# Designing a minibinder against an endonuclease

## The starting design

The starting design is a helical minibinder of 91 residues, and its target is an endonuclease, or possibly one domain of it.

Target sequence: MKIVWHSLPDFPDYEINRMGQIRRKSTGRVLKPFDDRRGYLRVSLNGKNVKVHILVAKMFVPNPHGYPIVDHKKGNKHDNRASQLEWCTIAENTRRAHALGLYPPPQEER

Starting binder sequence: MSKEEKLYDIISKYYLENEGGDIANNEELKEEIKEIGFKDKKLIVLLIIFFQNAVDYLEDQYPFSSKEELLKEHKDEIIKELKEFKDDYEQ

Predicted starting complex, target first:
């Protein structure tokens, strides 16, 4: 599969691909993302710290129902490939995060 | 003060003290929530997770607002959403 770079509409100096990489258009330099305190990867775009998975989902993941948040299908917050993301409700994201064991389960389930 | 407003106040205190990091594993927080009348241990964890995800959503919508500002400005909305989530869980 070829890597295709798309201009970010809100950050025209930058490009993004379906693998979750962001680069500066002028130099082709791929940005190194950093962890936030919730475990999400972010990049700095024109002085604004933006979550990578939000950028990927807005570009490449359809949202026909207008759901408010983006979830990682398998709970890996560092896997920002478009194929691993989906739009969902806050409630669904909450239940899924618990079911995937991203937080300690009730004592009897450990 | 309602049970849900007390819940909000407790979670927001721990959330801000932890600088917005993950607090769902905090045993002292869970005990405080139990003491105001929440008996279901799984629900307690889910409510903490829901709170964190709601603030994540607000940060995505308001990227230049601080966590403290968002909690102050959206308190009633978050309390309503927490209550709705709890009510749905208990059905």
């Amino acid at each position: 599969m070829k890597i295709v770079w798309h201009s970010l509409p809100d950050f025209p100096d930058y490009e993004i691909n379906r693998m979750g990489q962001i680069r500066r258009k002028s130099t082709g330099r791929v940005l190194k993302p950093f962890d936030d305190r919730r475990g999400y990867l972010r990049v700095s775009l024109n002085g604004k710290n933006v979550k990578v998975h939000i950028l990927v989902a807005k570009m490449f993941v359809p949202n026909p129902h207008g759901y408010p948040i983006v979830d990682h299908k398998k709970g890996n917050k560092h896997d920002n490939r478009a194929s691993q993301l989906e739009w969902c409700t806050i409630a669904e994201n909450t239940r899924r995060a618990h079911a995937l064991g991203l937080y300690p389960p009730p004592q009897e389930e450990r | 003060m309602s049970k849900e407003e007390k819940l909000y106040d407790i979670i927001s205190k721990y959330y801000l003290e932890n600088e917005g990091g993950d607090i769902a594993n905090n045993e002292e927080l869970k005990e405080e929530i139990k003491e105001i009348g929440f008996k279901d241990k799984k629900l307690i964890v889910l409510l903490i997770i829901f709170f964190q995800n709601a603030v994540d959503y607000l940060e995505d919508q308001y990227p230049f607002s601080s966590k403290e500002e968002l909690l102050k400005e959206h308190k009633d909305e978050i309390i309503k959403e927490l209550k709705e989530f709890k009510d749905d869980y208990e059905q």

The structures and binding outcomes below are all predictions, with no affinity measurement behind them.

Helix 3 of the binder makes most of the contacts. Its K42, V45, L46, I49 and F50, joined by F85 from helix 4, lie against a helical stretch of the target that includes I90, A91, T94 and H98. Farther along, binder N53 hydrogen-bonds to target R38 and T94, while binder D56 and D60 form salt bridges with target R38 and K51, respectively. From a loop, binder E19 pairs with target R37.

Each candidate is compared with the parent sequence, the best design up to that point.

## V to P at position 55

With V to P at position 55, the candidate comes out far behind in the prediction. Binder V55 sits in helix 3 without any lasting target contact, yet with proline there the binder cannot be placed reliably. Proline lacks a backbone amide hydrogen and bends helices, so it probably distorts the main binding helix.

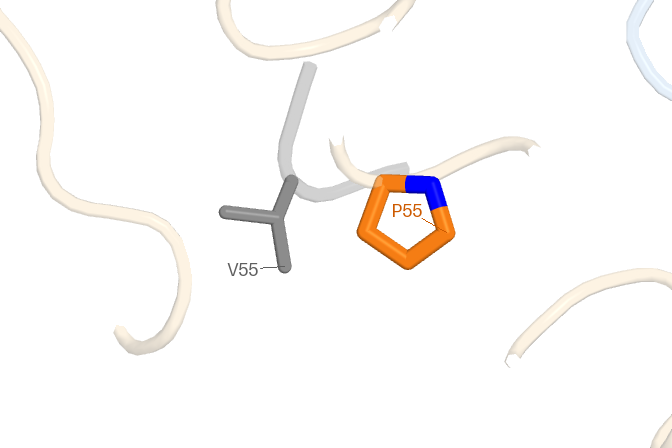
V to P at binder position 55, with the old side chain gray and the new one orange; target residues, blue in close-ups, are too distant to appear here. In every panel, a dashed line is a polar contact in that particular model; a bond that most other predictions lack is treated as absent in the text.

## D to L at position 56

Changing D to L at position 56 gives a candidate that underperforms badly in silico. The aspartate, on helix 3, pairs with target R38, and the leucine version has no dependable binding pose. Leucine is similar in size but uncharged, which suggests that this spot needs a partner for the arginine.

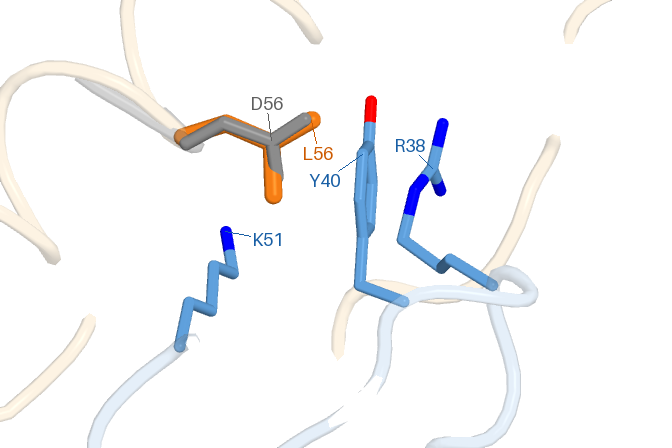
D to L at binder position 56, with target R38, Y40 and K51.

## L to Y at position 46

The candidate with L to Y at position 46 comes out behind in the prediction. Leucine on helix 3 rests against target T94 and H98; tyrosine keeps these contacts and also reaches R95. The added contact brings no benefit, perhaps because a rigid ring fits here less well than a compact aliphatic group.

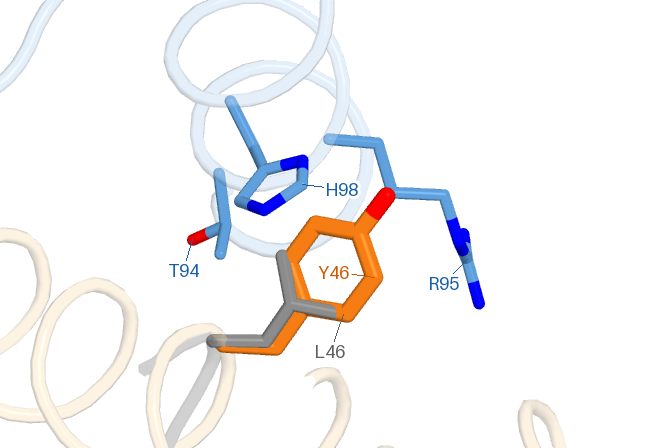
L to Y at binder position 46, with target T94, R95 and H98.

## F to Y at position 50

With F to Y at position 50, the binder outperforms the parent sequence in silico, and the change is carried forward. Both rings lie against target I90, A91 and T94, so the contacts do not explain the gain. Tyrosine preserves the aromatic surface, and its hydroxyl may suit a partly exposed edge of the interface.

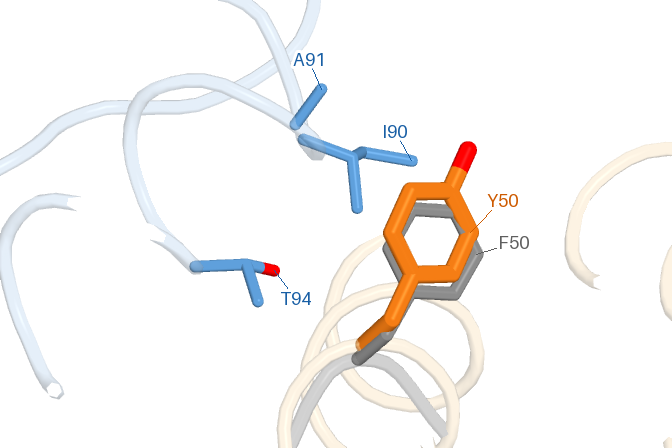
F to Y at binder position 50, with target I90, A91 and T94.

## K to H at position 42

K to H at position 42 comes out about level in the prediction. Lysine on helix 3 leans on target H98. Histidine keeps that contact, adds a hydrogen bond to it and touches target P105, while binder N25 meets target Y103. These additions bring no clear advantage, and the lysine stays.

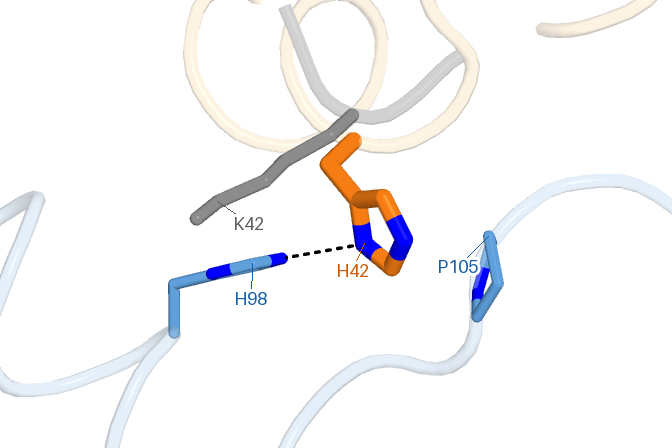
K to H at binder position 42, with target H98 and P105.

## K to W at position 42

The candidate with K to W at position 42 performs much like the parent sequence in silico. The large indole extends from target H98 across Y103, P104, P105 and P106. Binder N25 again meets target Y103, but binder Y57 loses target I90. Covering more of this proline-rich stretch yields no net gain, and the change is dropped.

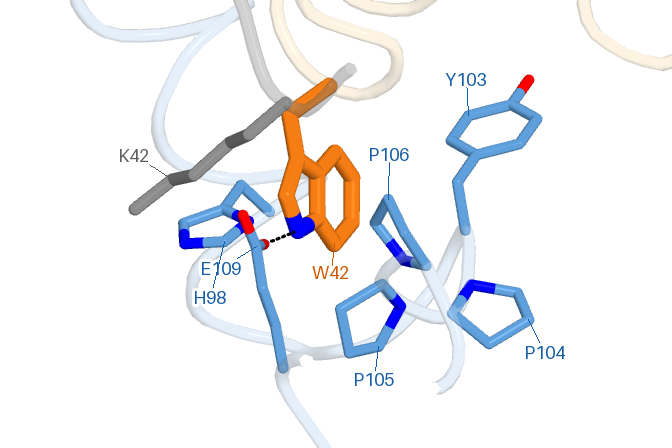
K to W at binder position 42, with target H98, Y103, P104, P105, P106 and E109.

## V to T at position 45

Changing V to T at position 45 leaves the prediction essentially unmoved. In the parent sequence, this helix 3 valine only grazes target H98, and threonine sits against it more fully. The side chains have nearly the same shape, which may explain why a hydroxyl is tolerated. Valine is retained.

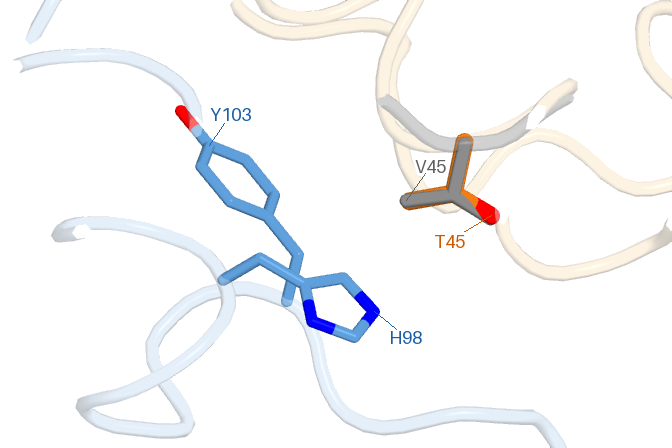
V to T at binder position 45, with target H98 and Y103.

## D to W at position 60

With D to W at position 60, the candidate underperforms in silico. Aspartate on helix 3 pairs with target K51 and touches I54. Tryptophan keeps I54 and reaches target K58 but cannot form the salt bridge. Binder D56 takes up K51, and binder Y57 loses target I69 and I90. The larger surface apparently does not make up for the lost charge and packing.

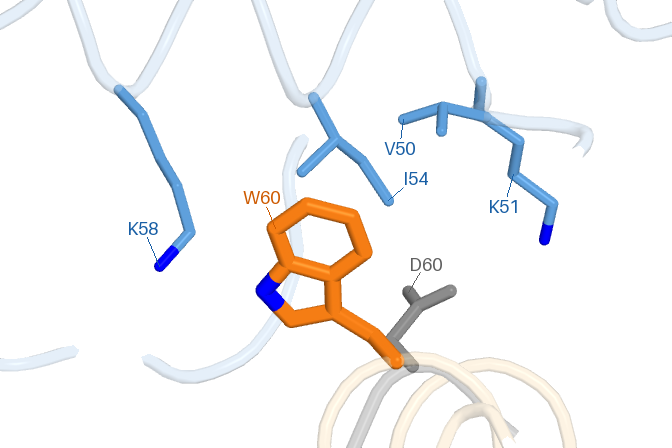
D to W at binder position 60, with target V50, K51, I54 and K58.

## N to A at position 53

The candidate with N to A at position 53 comes out ahead in the prediction and becomes the parent sequence, now carrying Y50 and A53. The asparagine, in the middle of helix 3, hydrogen-bonds to target R38, N93 and T94. Alanine only brushes these residues, along with target I69 and I90. Binder D22, A24 and I49 also lose contact with target Y103.

The lost contacts do not account for an improvement. Alanine favors helices more than asparagine does and may let this one seat more comfortably. Hydrogen bonds can also be worth little when the groups involved must give up water to form them.

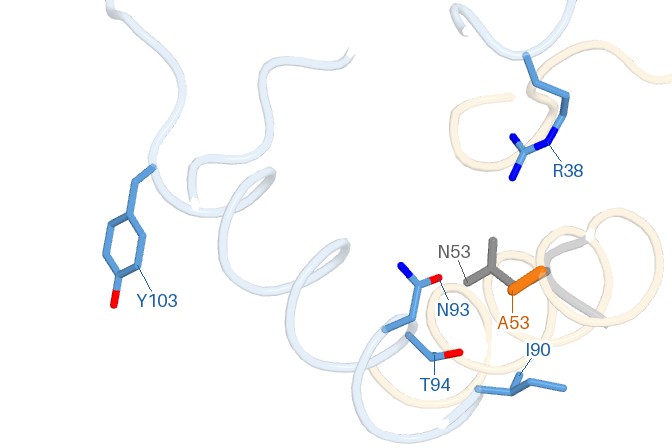
N to A at binder position 53, with target R38, I90, N93, T94 and Y103.

## E to Q at position 27

E to Q at position 27 runs about even with the parent sequence in silico and is not kept. Neither side chain at this helix 2 position holds a contact with the target, so the charge probably matters little.

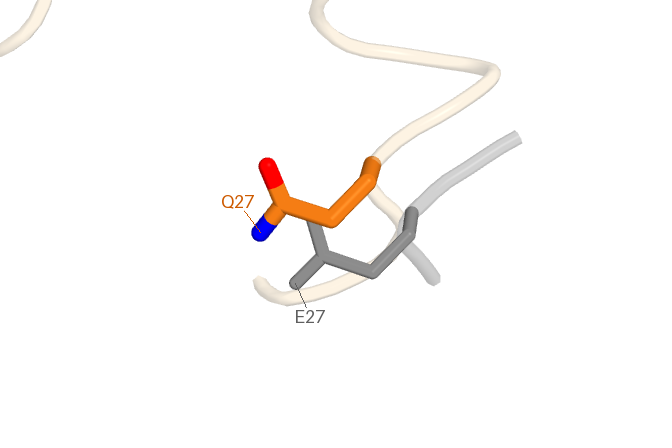
E to Q at binder position 27, with no target residue near enough to be drawn.

## D to Q at position 22

For D to Q at position 22, the prediction is close to a tie. This loop aspartate makes only glancing contact with target R37 and R38. Glutamine rests on target Y103, as does binder A24, while binder N25 hydrogen-bonds to the backbone of target P104 and touches P105. Extra contacts along this edge again seem to add little, and aspartate remains.

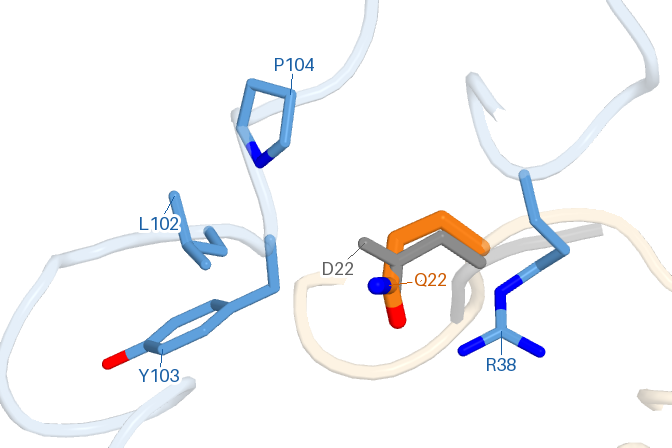
D to Q at binder position 22, with target R38, L102, Y103 and P104.

## K to W at position 42, alongside A53

On the parent sequence containing A53, K to W at position 42 comes out behind in the prediction. Tryptophan adds target P105 and P106 to the lysine's contact with H98. Binder D22 and A24 regain target Y103, and the backbone of binder N18 hydrogen-bonds to target R37. However, binder V45 and I49 both lose target H98.

The same change was neutral alongside N53. In this setting the bulky ring may pull its neighbors off the histidine, so a change's value can depend on the rest of the sequence.

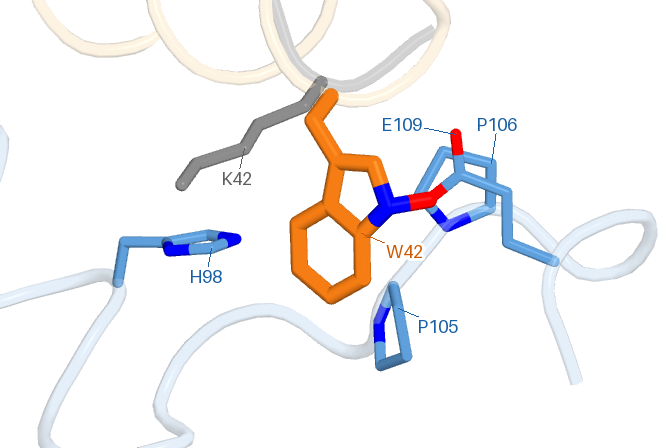
K to W at binder position 42, with target H98, P105, P106 and E109.

## D to E at position 88

With D to E at position 88, the candidate keeps pace with the parent sequence in silico. Both acids, on helix 4, only skim target R95. The longer side chain establishes no salt bridge, and the change is set aside.

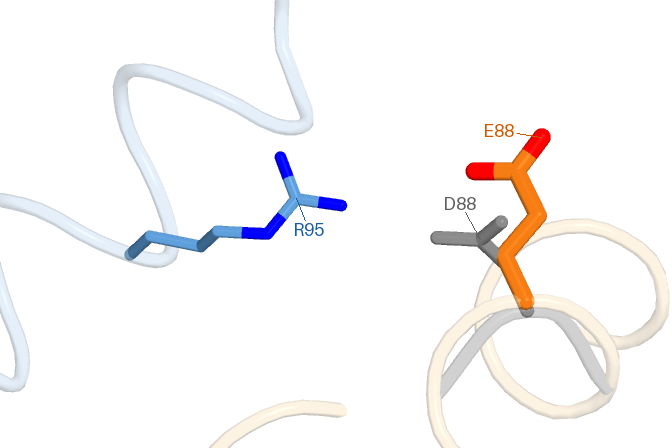
D to E at binder position 88, with target R95.

## D to A at position 56

The candidate with D to A at position 56 underperforms in silico. The salt bridge to target R38 disappears, and alanine scarcely reaches target K51. Binder E19 also loses its pairing with target R37, although the backbone of binder N18 gains a hydrogen bond there. Both alanine and leucine do worse than aspartate, which points to the charge as important; leucine's larger penalty may reflect its nonpolar bulk.

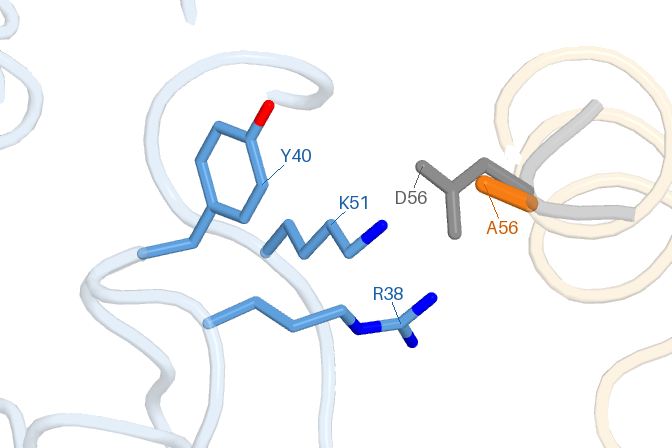
D to A at binder position 56, with target R38, Y40 and K51.

## D to A at position 60

Changing D to A at position 60 puts the candidate behind in the prediction. Alanine keeps neither the salt bridge to target K51 nor the contact with I54. As with tryptophan, binder D56 picks up K51 without restoring the result. Since both a small and a large neutral residue fall short, the acid itself is probably what helps.

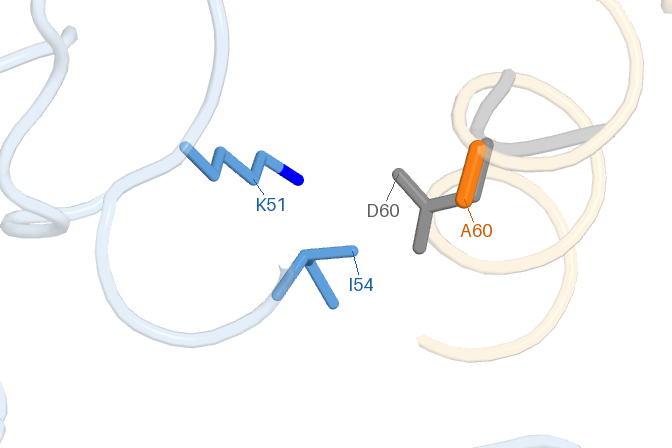
D to A at binder position 60, with target K51 and I54.

## Y to R at position 50

With Y to R at position 50, the binder underperforms by a wide margin in silico. Tyrosine covers target I90, A91 and T94, whereas the arginine version yields no trustworthy placement on the target. A flexible, charged side chain is probably a poor match for this largely nonpolar patch, which accepts either phenylalanine or tyrosine.

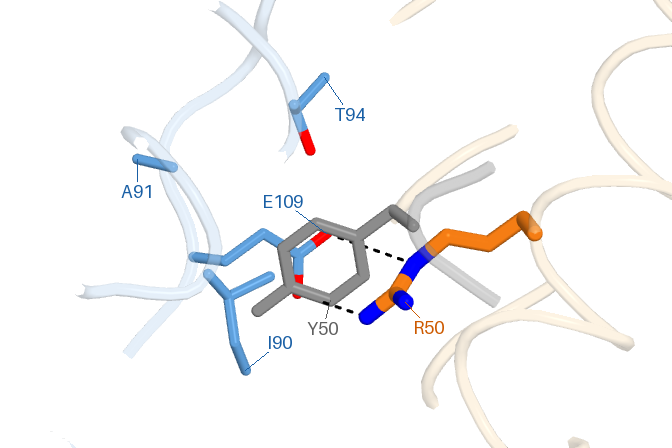
Y to R at binder position 50, with target I90, A91, T94 and E109.

## The final design

The best design carries F to Y at position 50 and N to A at position 53. It comes out far ahead of the starting design in the prediction, and its interface is modelled with confidence.

Final binder sequence: MSKEEKLYDIISKYYLENEGGDIANNEELKEEIKEIGFKDKKLIVLLIIYFQAAVDYLEDQYPFSSKEELLKEHKDEIIKELKEFKDDYEQ

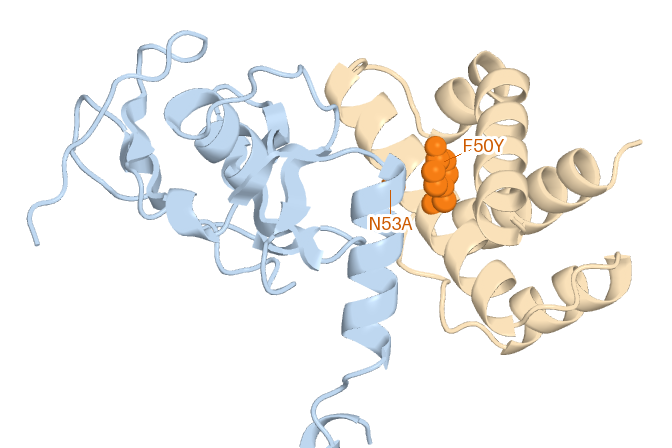
The final complex, with the target pale blue, the binder pale orange and the changed side chains at positions 50 and 53 as orange spheres.

## What this target wants from a binder

The predictions favor an unbroken helix laid against target I90, A91, T94, A97 and H98. Binder L46, I49 and Y50 supply the packing, supported by V45 and F85. Position 50 is best served by an aromatic ring, tyrosine ahead of phenylalanine, and position 46 by leucine over tyrosine. At position 53, small alanine is preferred to hydrogen-bonding asparagine.

Beside that patch, the predictions favor acids facing the target's basic residues: binder D56 for target R38 and binder D60 for target K51. Binder E19 also pairs with target R37, though its contribution is not tested directly.

The changes tried at binder positions 22, 27, 45 and 88 make little predicted difference, and reaching toward target Y103 through P106 brings no gain. The predictions argue against proline within the binding helix, arginine at position 50, neutral replacements at 56 or 60, and tryptophan at 42 once A53 is present.